# Reading a minibinder's interface with Vibrio exoenzyme S synthesis protein C

Our target is exoenzyme S synthesis protein C from Vibrio, or possibly one domain of it. The site combines a helical surface near its N-terminus with a neighboring strand and loop.

Target sequence: MDHREYGWQMNDQYEKLLTNLEILGTLLQESNFAEYENQVISFDYLSYSFQSKFHAVIFEGELVLKVRFETQVFSESVFHFDVLINYFGNISAIDLLVPERNLNYFSSNTIEAYFDRLLGQFLEKSDFYHENSIGDAL

We start from this 94-residue minibinder: MSEARRALLVELLREVAREFYEYYEDRFDEYLRERGIDPDSPEGERRLIRSIIFRALMRLYDILAEEEEEEEEEEARWLEFDLDELEEIVRRLR

A model of the two together, with the target as the first chain:
Amino acid sequence: MDHREYGWQMNDQYEKLLTNLEILGTLLQESNFAEYENQVISFDYLSYSFQSKFHAVIFEGELVLKVRFETQVFSESVFHFDVLINYFGNISAIDLLVPERNLNYFSSNTIEAYFDRLLGQFLEKSDFYHENSIGDAL
Amino acid sequence: MSEARRALLVELLREVAREFYEYYEDRFDEYLRERGIDPDSPEGERRLIRSIIFRALMRLYDILAEEEEEEEEEEARWLEFDLDELEEIVRRLR
Repeated sequence: MDHREYGWQMNDQYEKLLTNLEILGTLLQESNFAEYENQVISFDYLSYSFQSKFHAVIFEGELVLKVRFETQVFSESVFHFDVLINYFGNISAIDLLVPERNLNYFSSNTIEAYFDRLLGQFLEKSDFYHENSIGDAL
Repeated sequence: MSEARRALLVELLREVAREFYEYYEDRFDEYLRERGIDPDSPEGERRLIRSIIFRALMRLYDILAEEEEEEEEEEARWLEFDLDELEEIVRRLR
């Protein structure tokens, strides 16, 4: 009886997380910022090609998706940033200064602006990019 | 995930699986039927297996959260896992 709600409800939570990923990918594709196919978001930004991967995590007691956007500079060098999606459709980023936002508030234009802000902060934070390509990204 | 954390998770999976098959399987079948899911279907089986996994993960998280309060490691706030790997482990416990 006691276990009915925890494990069983997390099935529904996980399916909702996948739906929220679908919503994010669709918004980005409708904005022409990215392509979205087979649960992969992909885009080019300032000559770098990014692709997403995701997996579920327990973060502070909550089941969320961690969506990792990766780009490869050399055969063994990869840099990335992570976006979290929760059950309610809130997206946020760890270690970046962007506000948490619900997917329901986005249009094509506003989701593109949000990702442009994420990428700008990520690239500014990256020592590798800063050393090799300062100014080209602006 | 560390080897120690993974070993603990596997033991928790065994414990939770035994508990589910002994006490909760019939009630879980009712839960699935209420949602229009046949318990004997592949989706019914997948949901049962995932329920075991999620319960074991929450137990692991609770254990790690208590231990990590003394160490204050940021990674204690994250419990990352490979759901497909865990599903395969649980299928082998049956």

The binder's helices face the target's Trp8, Met10, Asn11, Asp12, Tyr14 and Glu15, while a binder loop runs alongside the target's residues 55 to 60. Every structure and outcome we discuss is a computed prediction rather than a measurement. Each candidate adds mutations to the parent sequence, the best binder so far, and is compared with it.

## 1. Phe20 to Asn

Following Phe20 to Asn, in the binder's first helix, predicted affinity turns out higher. The phenylalanine rests against the target's Trp8, whereas the smaller, polar asparagine finds no stable partner in this model. Binder Ser51 also loses its hydrogen bond to the target's Asn11, so the contacts don't explain the gain. This becomes our parent sequence.

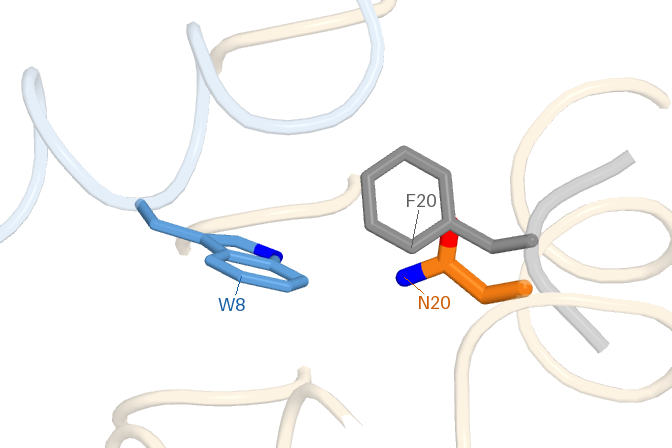
Phe20 to Asn beside the target's Trp8, with the old side chain gray, the new one orange and target residues blue. The close-ups each come from a single predicted structure, whose polar contacts are dashed; some don't hold up in repeat predictions, and the text doesn't count them.

## 2. Glu75 to Gln

With Glu75 to Gln, the binder is expected to hold the target about as before. Neither side chain at this loop position keeps contact with the target, which may be why removing the charge matters little. We keep the parent sequence.

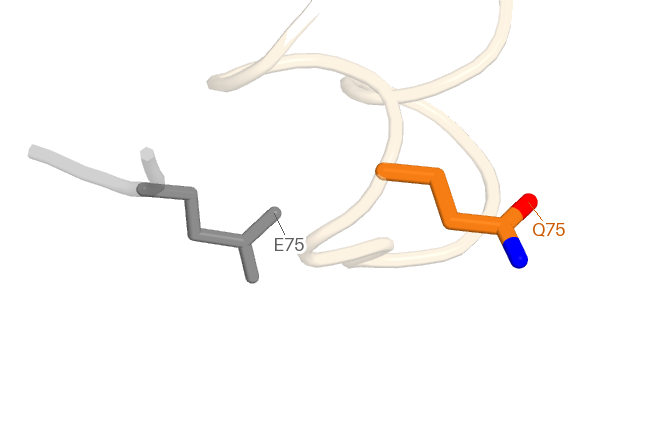
Glu75 to Gln, with the old binder laid onto the new pose and no target residue close enough to draw.

## 3. Arg47 to Trp and Arg55 to Asp

Relative to the parent sequence, Arg47 to Trp with Arg55 to Asp is predicted to bind better. Both sit in the binder's third helix. Trp47 gives up a salt bridge to the target's Asp12, keeps the backbone hydrogen bond and packing with Asn11, and adds packing on Glu15. Position 55 goes from lying against the target's Arg4 to grazing Gly7, and binder Arg50 gains a hydrogen bond to the target's Asn11.

The broad ring may cover the helix better, or removing a positive charge beside the target's Arg4 may help. We can't separate the mutations, and both go forward.

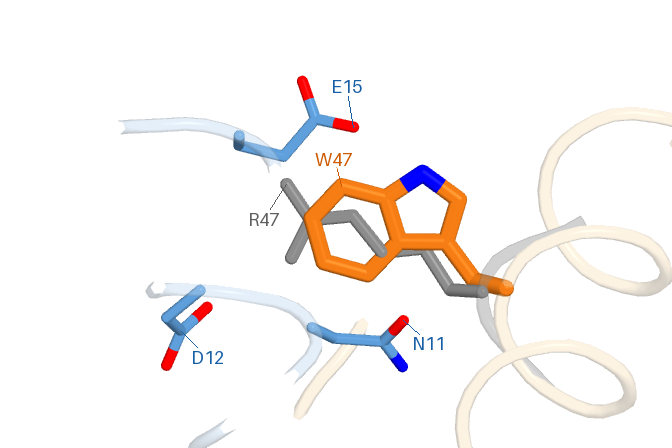
Arg47 to Trp with the target's Asn11, Asp12 and Glu15.

## 4. Tyr23 to Gly

Tyr23 to Gly appears inconsequential for predicted binding. This binder loop residue has no lasting target contact in either form, so the ring seems dispensable. The parent sequence stands.

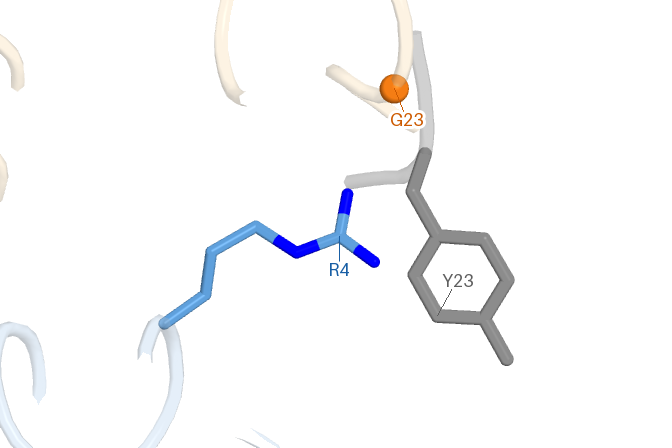
Tyr23 to Gly near the target's Arg4.

## 5. Ala76 to Val and Phe81 to Met

From what the model says, Ala76 to Val with Phe81 to Met likely diminishes binding. Both lie in the binder's strand-facing loop, where position 76 engages nothing either way. Met81 still packs on the target's Ala56, Val57 and Ile58, and adds backbone hydrogen bonds to His55 and Ala56, but binder Glu80 loses its hydrogen bond to that histidine. A flexible chain may fit less well than a flat ring, though this pair can't establish that. Neither mutation is kept.

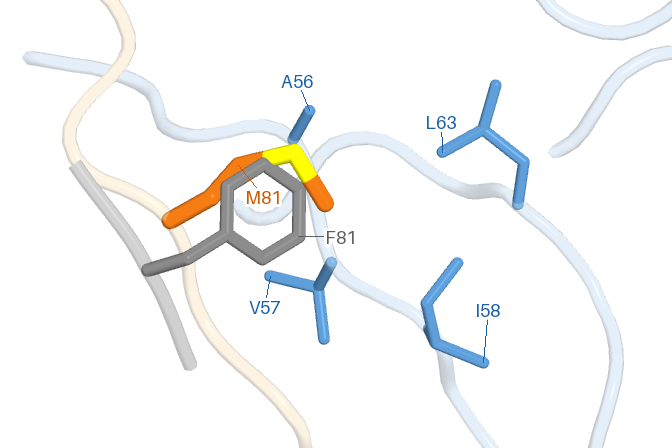
Phe81 to Met with the target's Ala56, Val57, Ile58 and Leu63.

## 6. Arg27 to Met and Tyr61 to Lys

Where Arg27 to Met and Tyr61 to Lys are made, modelled affinity is roughly preserved. In the binder's second helix, Met27 trades a salt bridge with the target's Glu5 and packing on Trp8 for contact with Arg4. In the third helix, Tyr61 covers the target's Ile58, Glu60 and Gly61 and hydrogen-bonds to the Gly61 backbone, while lysine only packs on Gly61. Binder Leu57 now reaches the target's Ile58, perhaps compensating. We stay with the parent sequence.

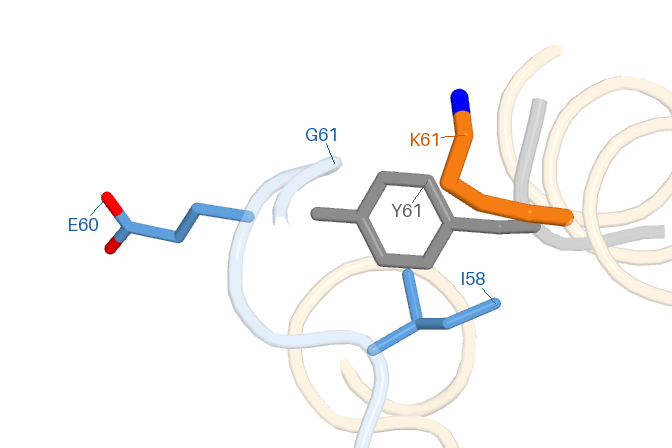
Tyr61 to Lys with the target's Ile58, Glu60 and Gly61.

## 7. Tyr24 to Val and Ser51 to Thr

Predicted affinity after Tyr24 to Val and Ser51 to Thr is essentially unchanged. In a binder loop, Val24 gives up the tyrosine's packing on the target's Arg4 and Trp8. In the third helix, where serine only brushes the target, threonine's extra methyl accompanies packing on Gly7 and Trp8 and a hydrogen bond to Asn11. Gains and losses may cancel, and neither mutation goes forward.

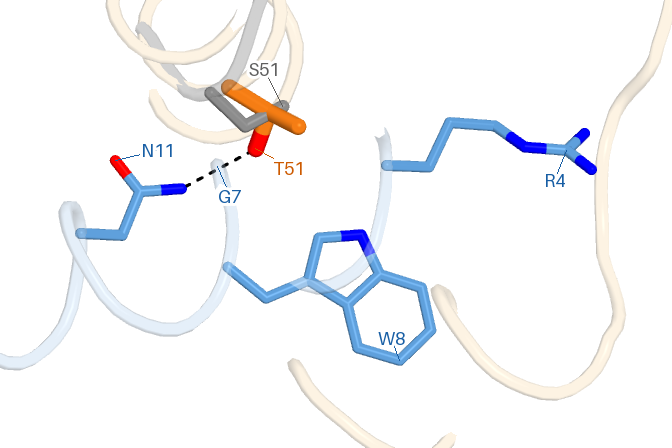
Ser51 to Thr with the target's Arg4, Gly7, Trp8 and Asn11.

## 8. Arg35 to Asn

Once Arg35 to Asn is introduced, the binder is predicted to hold the target more loosely. The arginine reaches from the second helix to form a salt bridge with the target's Asp12, and the short, neutral asparagine makes no steady contact. Binder Arg50 also loses its hydrogen bond to the target's Asn11. Reach and positive charge both seem useful here, so we retain arginine.

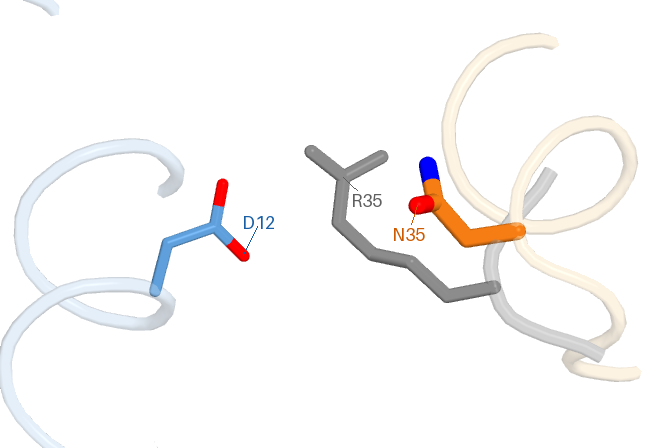
Arg35 to Asn with the target's Asp12.

## 9. Arg27 to Tyr

Compared with the parent sequence, Arg27 to Tyr is expected to bind about the same. Tyrosine keeps the packing on the target's Trp8 but drops the salt bridge to Glu5. Together with the methionine candidate, this suggests that this charge pair is optional. The parent sequence is unchanged.

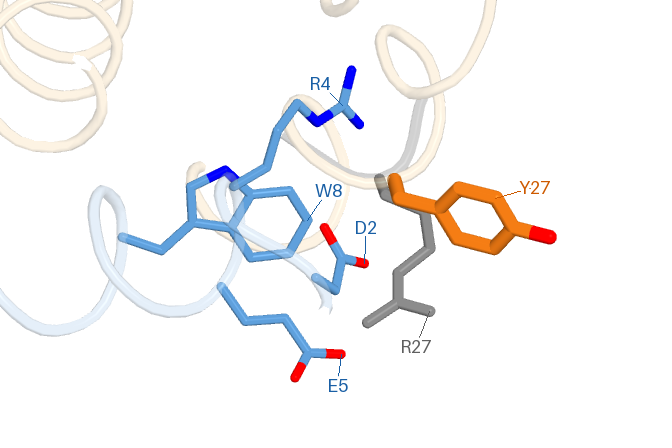
Arg27 to Tyr with the target's Asp2, Arg4, Glu5 and Trp8.

## 10. Phe81 to Met

Phe81 to Met, now on its own, appears detrimental to predicted binding. Again methionine packs on the target's Ala56, Val57 and Ile58 and gains a backbone hydrogen bond to Ala56, and again binder Glu80 loses its hydrogen bond to the target's His55. So this mutation is enough to cause a decline without Val76, perhaps because the ring fits better and steadies the loop. Phenylalanine stays.

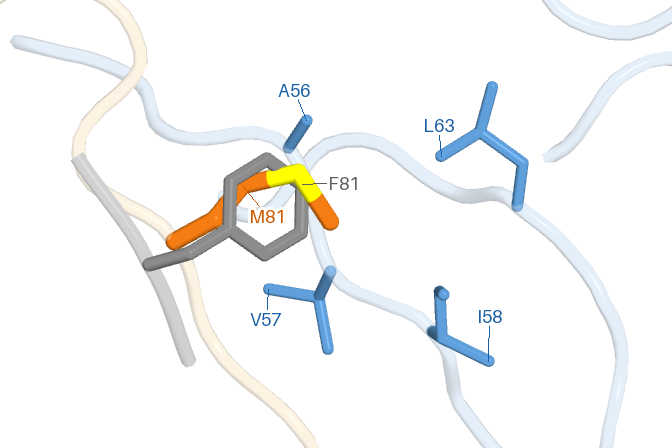
Phe81 to Met alone, with the target's Ala56, Val57, Ile58 and Leu63.

## 11. Phe81 to Leu

According to the model, Phe81 to Leu likely diminishes binding sharply. Leucine gains the backbone hydrogen bond to the target's Ala56 but packs only there, leaving Val57 and Ile58. Binder Met58 loses the target's Ile58 too. Hydrophobicity alone seems insufficient: methionine preserves the ring's reach and costs less, while the shorter leucine falls short. We keep the parent sequence.

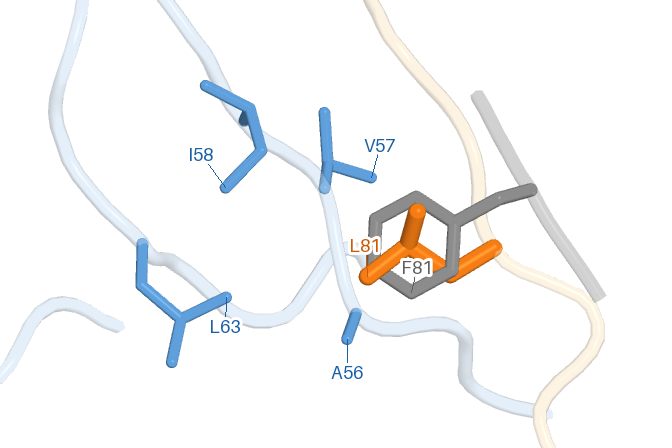
Phe81 to Leu with the target's Ala56, Val57, Ile58 and Leu63.

## 12. Arg50 to Ala

With Arg50 to Ala, computed affinity holds about level. From the third helix, arginine hydrogen-bonds to the target's Asn11, packs on Tyr14 and forms a salt bridge with Glu15, while alanine merely skims Asn11. New backbone hydrogen bonds from binder Glu19 and Tyr23 to the target's Arg4 may offset the loss, or these contacts may simply contribute little. The mutation is not adopted.

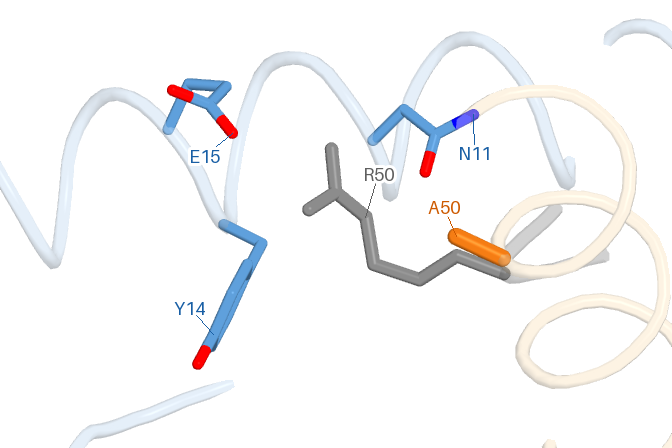
Arg50 to Ala with the target's Asn11, Tyr14 and Glu15.

## 13. Arg35 to Phe and Phe54 to Tyr

Following Arg35 to Phe and Phe54 to Tyr, predicted affinity turns out far lower. Phe35 cannot form the salt bridge to the target's Asp12, and binder Tyr31 loses its hydrogen bond there as well. In the third helix, Phe54 packs among the target's Met10, Asn11, Tyr14 and Leu63, whereas tyrosine loses the last two and picks up Gly7.

Its hydroxyl may suit this largely nonpolar patch poorly. But replacing Arg35 was already costly, so we can't apportion the blame. Both mutations are dropped.

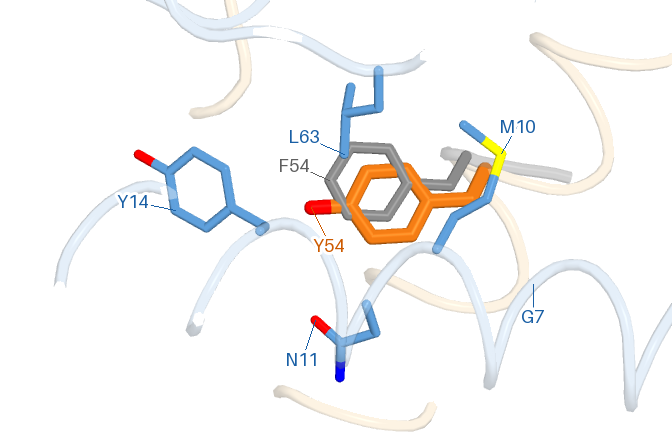
Phe54 to Tyr with the target's Gly7, Met10, Asn11, Tyr14 and Leu63.

## 14. Arg27 to Ala and Tyr31 to Ile

Carrying Arg27 to Ala and Tyr31 to Ile, the binder is expected to hold the target much more loosely. Both are in the second helix. Ala27 loses the target's Glu5 and Trp8. Tyr31 packs on the target's Trp8 and Asp12 and hydrogen-bonds to the Trp8 backbone and to Asp12, while isoleucine retains only the Trp8 packing.

Position 27 has tolerated other replacements, so I suspect the missing tyrosine, although alanine is much smaller than those replacements and is untested alone. The parent sequence remains.

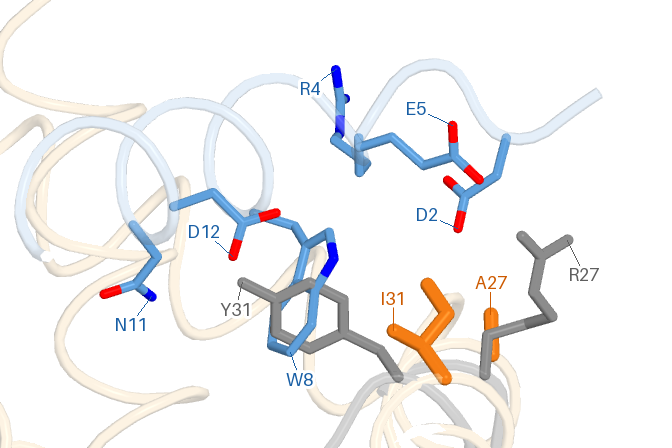
Tyr31 to Ile and Arg27 to Ala with the target's Asp2, Arg4, Glu5, Trp8, Asn11 and Asp12.

## 15. Leu93 to Met

Relative to the parent sequence, Leu93 to Met is predicted to bind better. Neither side chain, at the end of the binder's fourth helix, holds any target contact. Elsewhere, binder Tyr23 gains a backbone hydrogen bond to the target's Arg4, binder Glu25 replaces Tyr24 against the target's Trp8, and binder Arg77 forms a salt bridge with the target's Glu60. Similar shifts appear in candidates that don't improve, so the cause is unclear. Met93 joins the parent sequence.

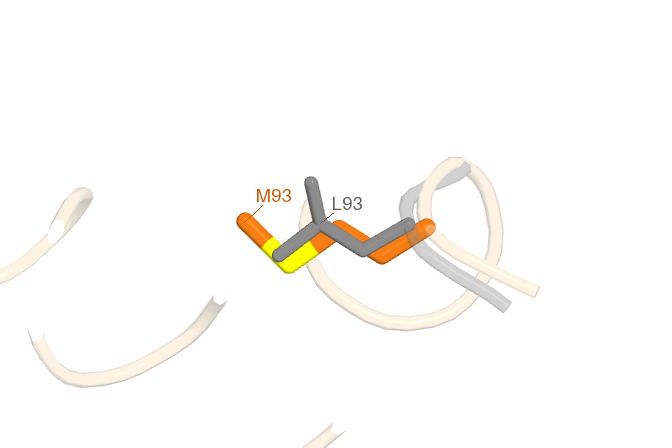
Leu93 to Met, with no target residue close enough to draw.

## 16. Arg50 to Asp and Phe54 to Arg

Arg50 to Asp with Phe54 to Arg appears severely detrimental to predicted binding. The model can't place this binder reliably, so we have no new contacts to inspect. In the parent's pose, Asp50 would bring negative charge toward the target's Glu15, and Arg54 would push a charge among its Met10, Tyr14 and Leu63. Either could be responsible, and neither is kept.

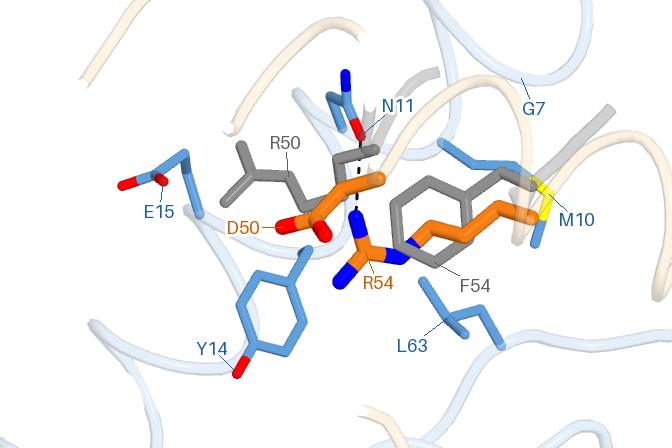
Phe54 to Arg and Arg50 to Asp with the target's Gly7, Met10, Asn11, Tyr14, Glu15 and Leu63.

## What this target wants

The best design is candidate 15, carrying Phe20 to Asn, Arg47 to Trp, Arg55 to Asp and Leu93 to Met. It is predicted to bind far better than the start, with a confidently modelled interface.

Final sequence: MSEARRALLVELLREVARENYEYYEDRFDEYLRERGIDPDSPEGERWLIRSIIFDALMRLYDILAEEEEEEEEEEARWLEFDLDELEEIVRRMR

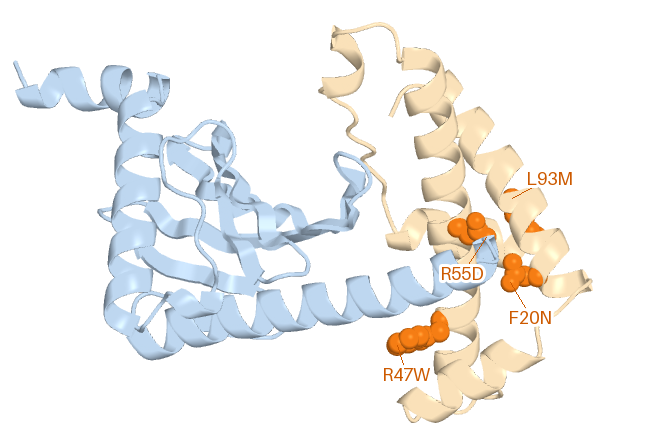
The final complex, with the target pale blue, the binder pale orange and side chains that differ from the start as orange spheres.

On the target's helix, the predictions favor a long, positive side chain at binder position 35 for Asp12. Paired mutations also point, less firmly, to tyrosine at 31, packing and hydrogen-bonding at the target's Trp8 and Asp12, and to a nonpolar ring at 54 among its Met10, Tyr14 and Leu63. Binder Trp47 and Asp55 are favored together. Asn20 and Met93 help for reasons the contacts leave open.

Along the target's strand, the predictions favor phenylalanine at binder position 81, spanning Ala56 to Ile58. Binder Trp78 adds hydrophobic packing, and Arg77 and Leu79 pair with the target's backbone, though these were never varied. Binder positions 23, 27, 50 and 75 tolerate at least some substitutions.

The predictions argue against aliphatic replacements for the binder's Phe81 and against losing its Arg35. With less certainty, they also disfavor removing Tyr31, adding polarity or charge at 54, and facing the target's Glu15 with an acid.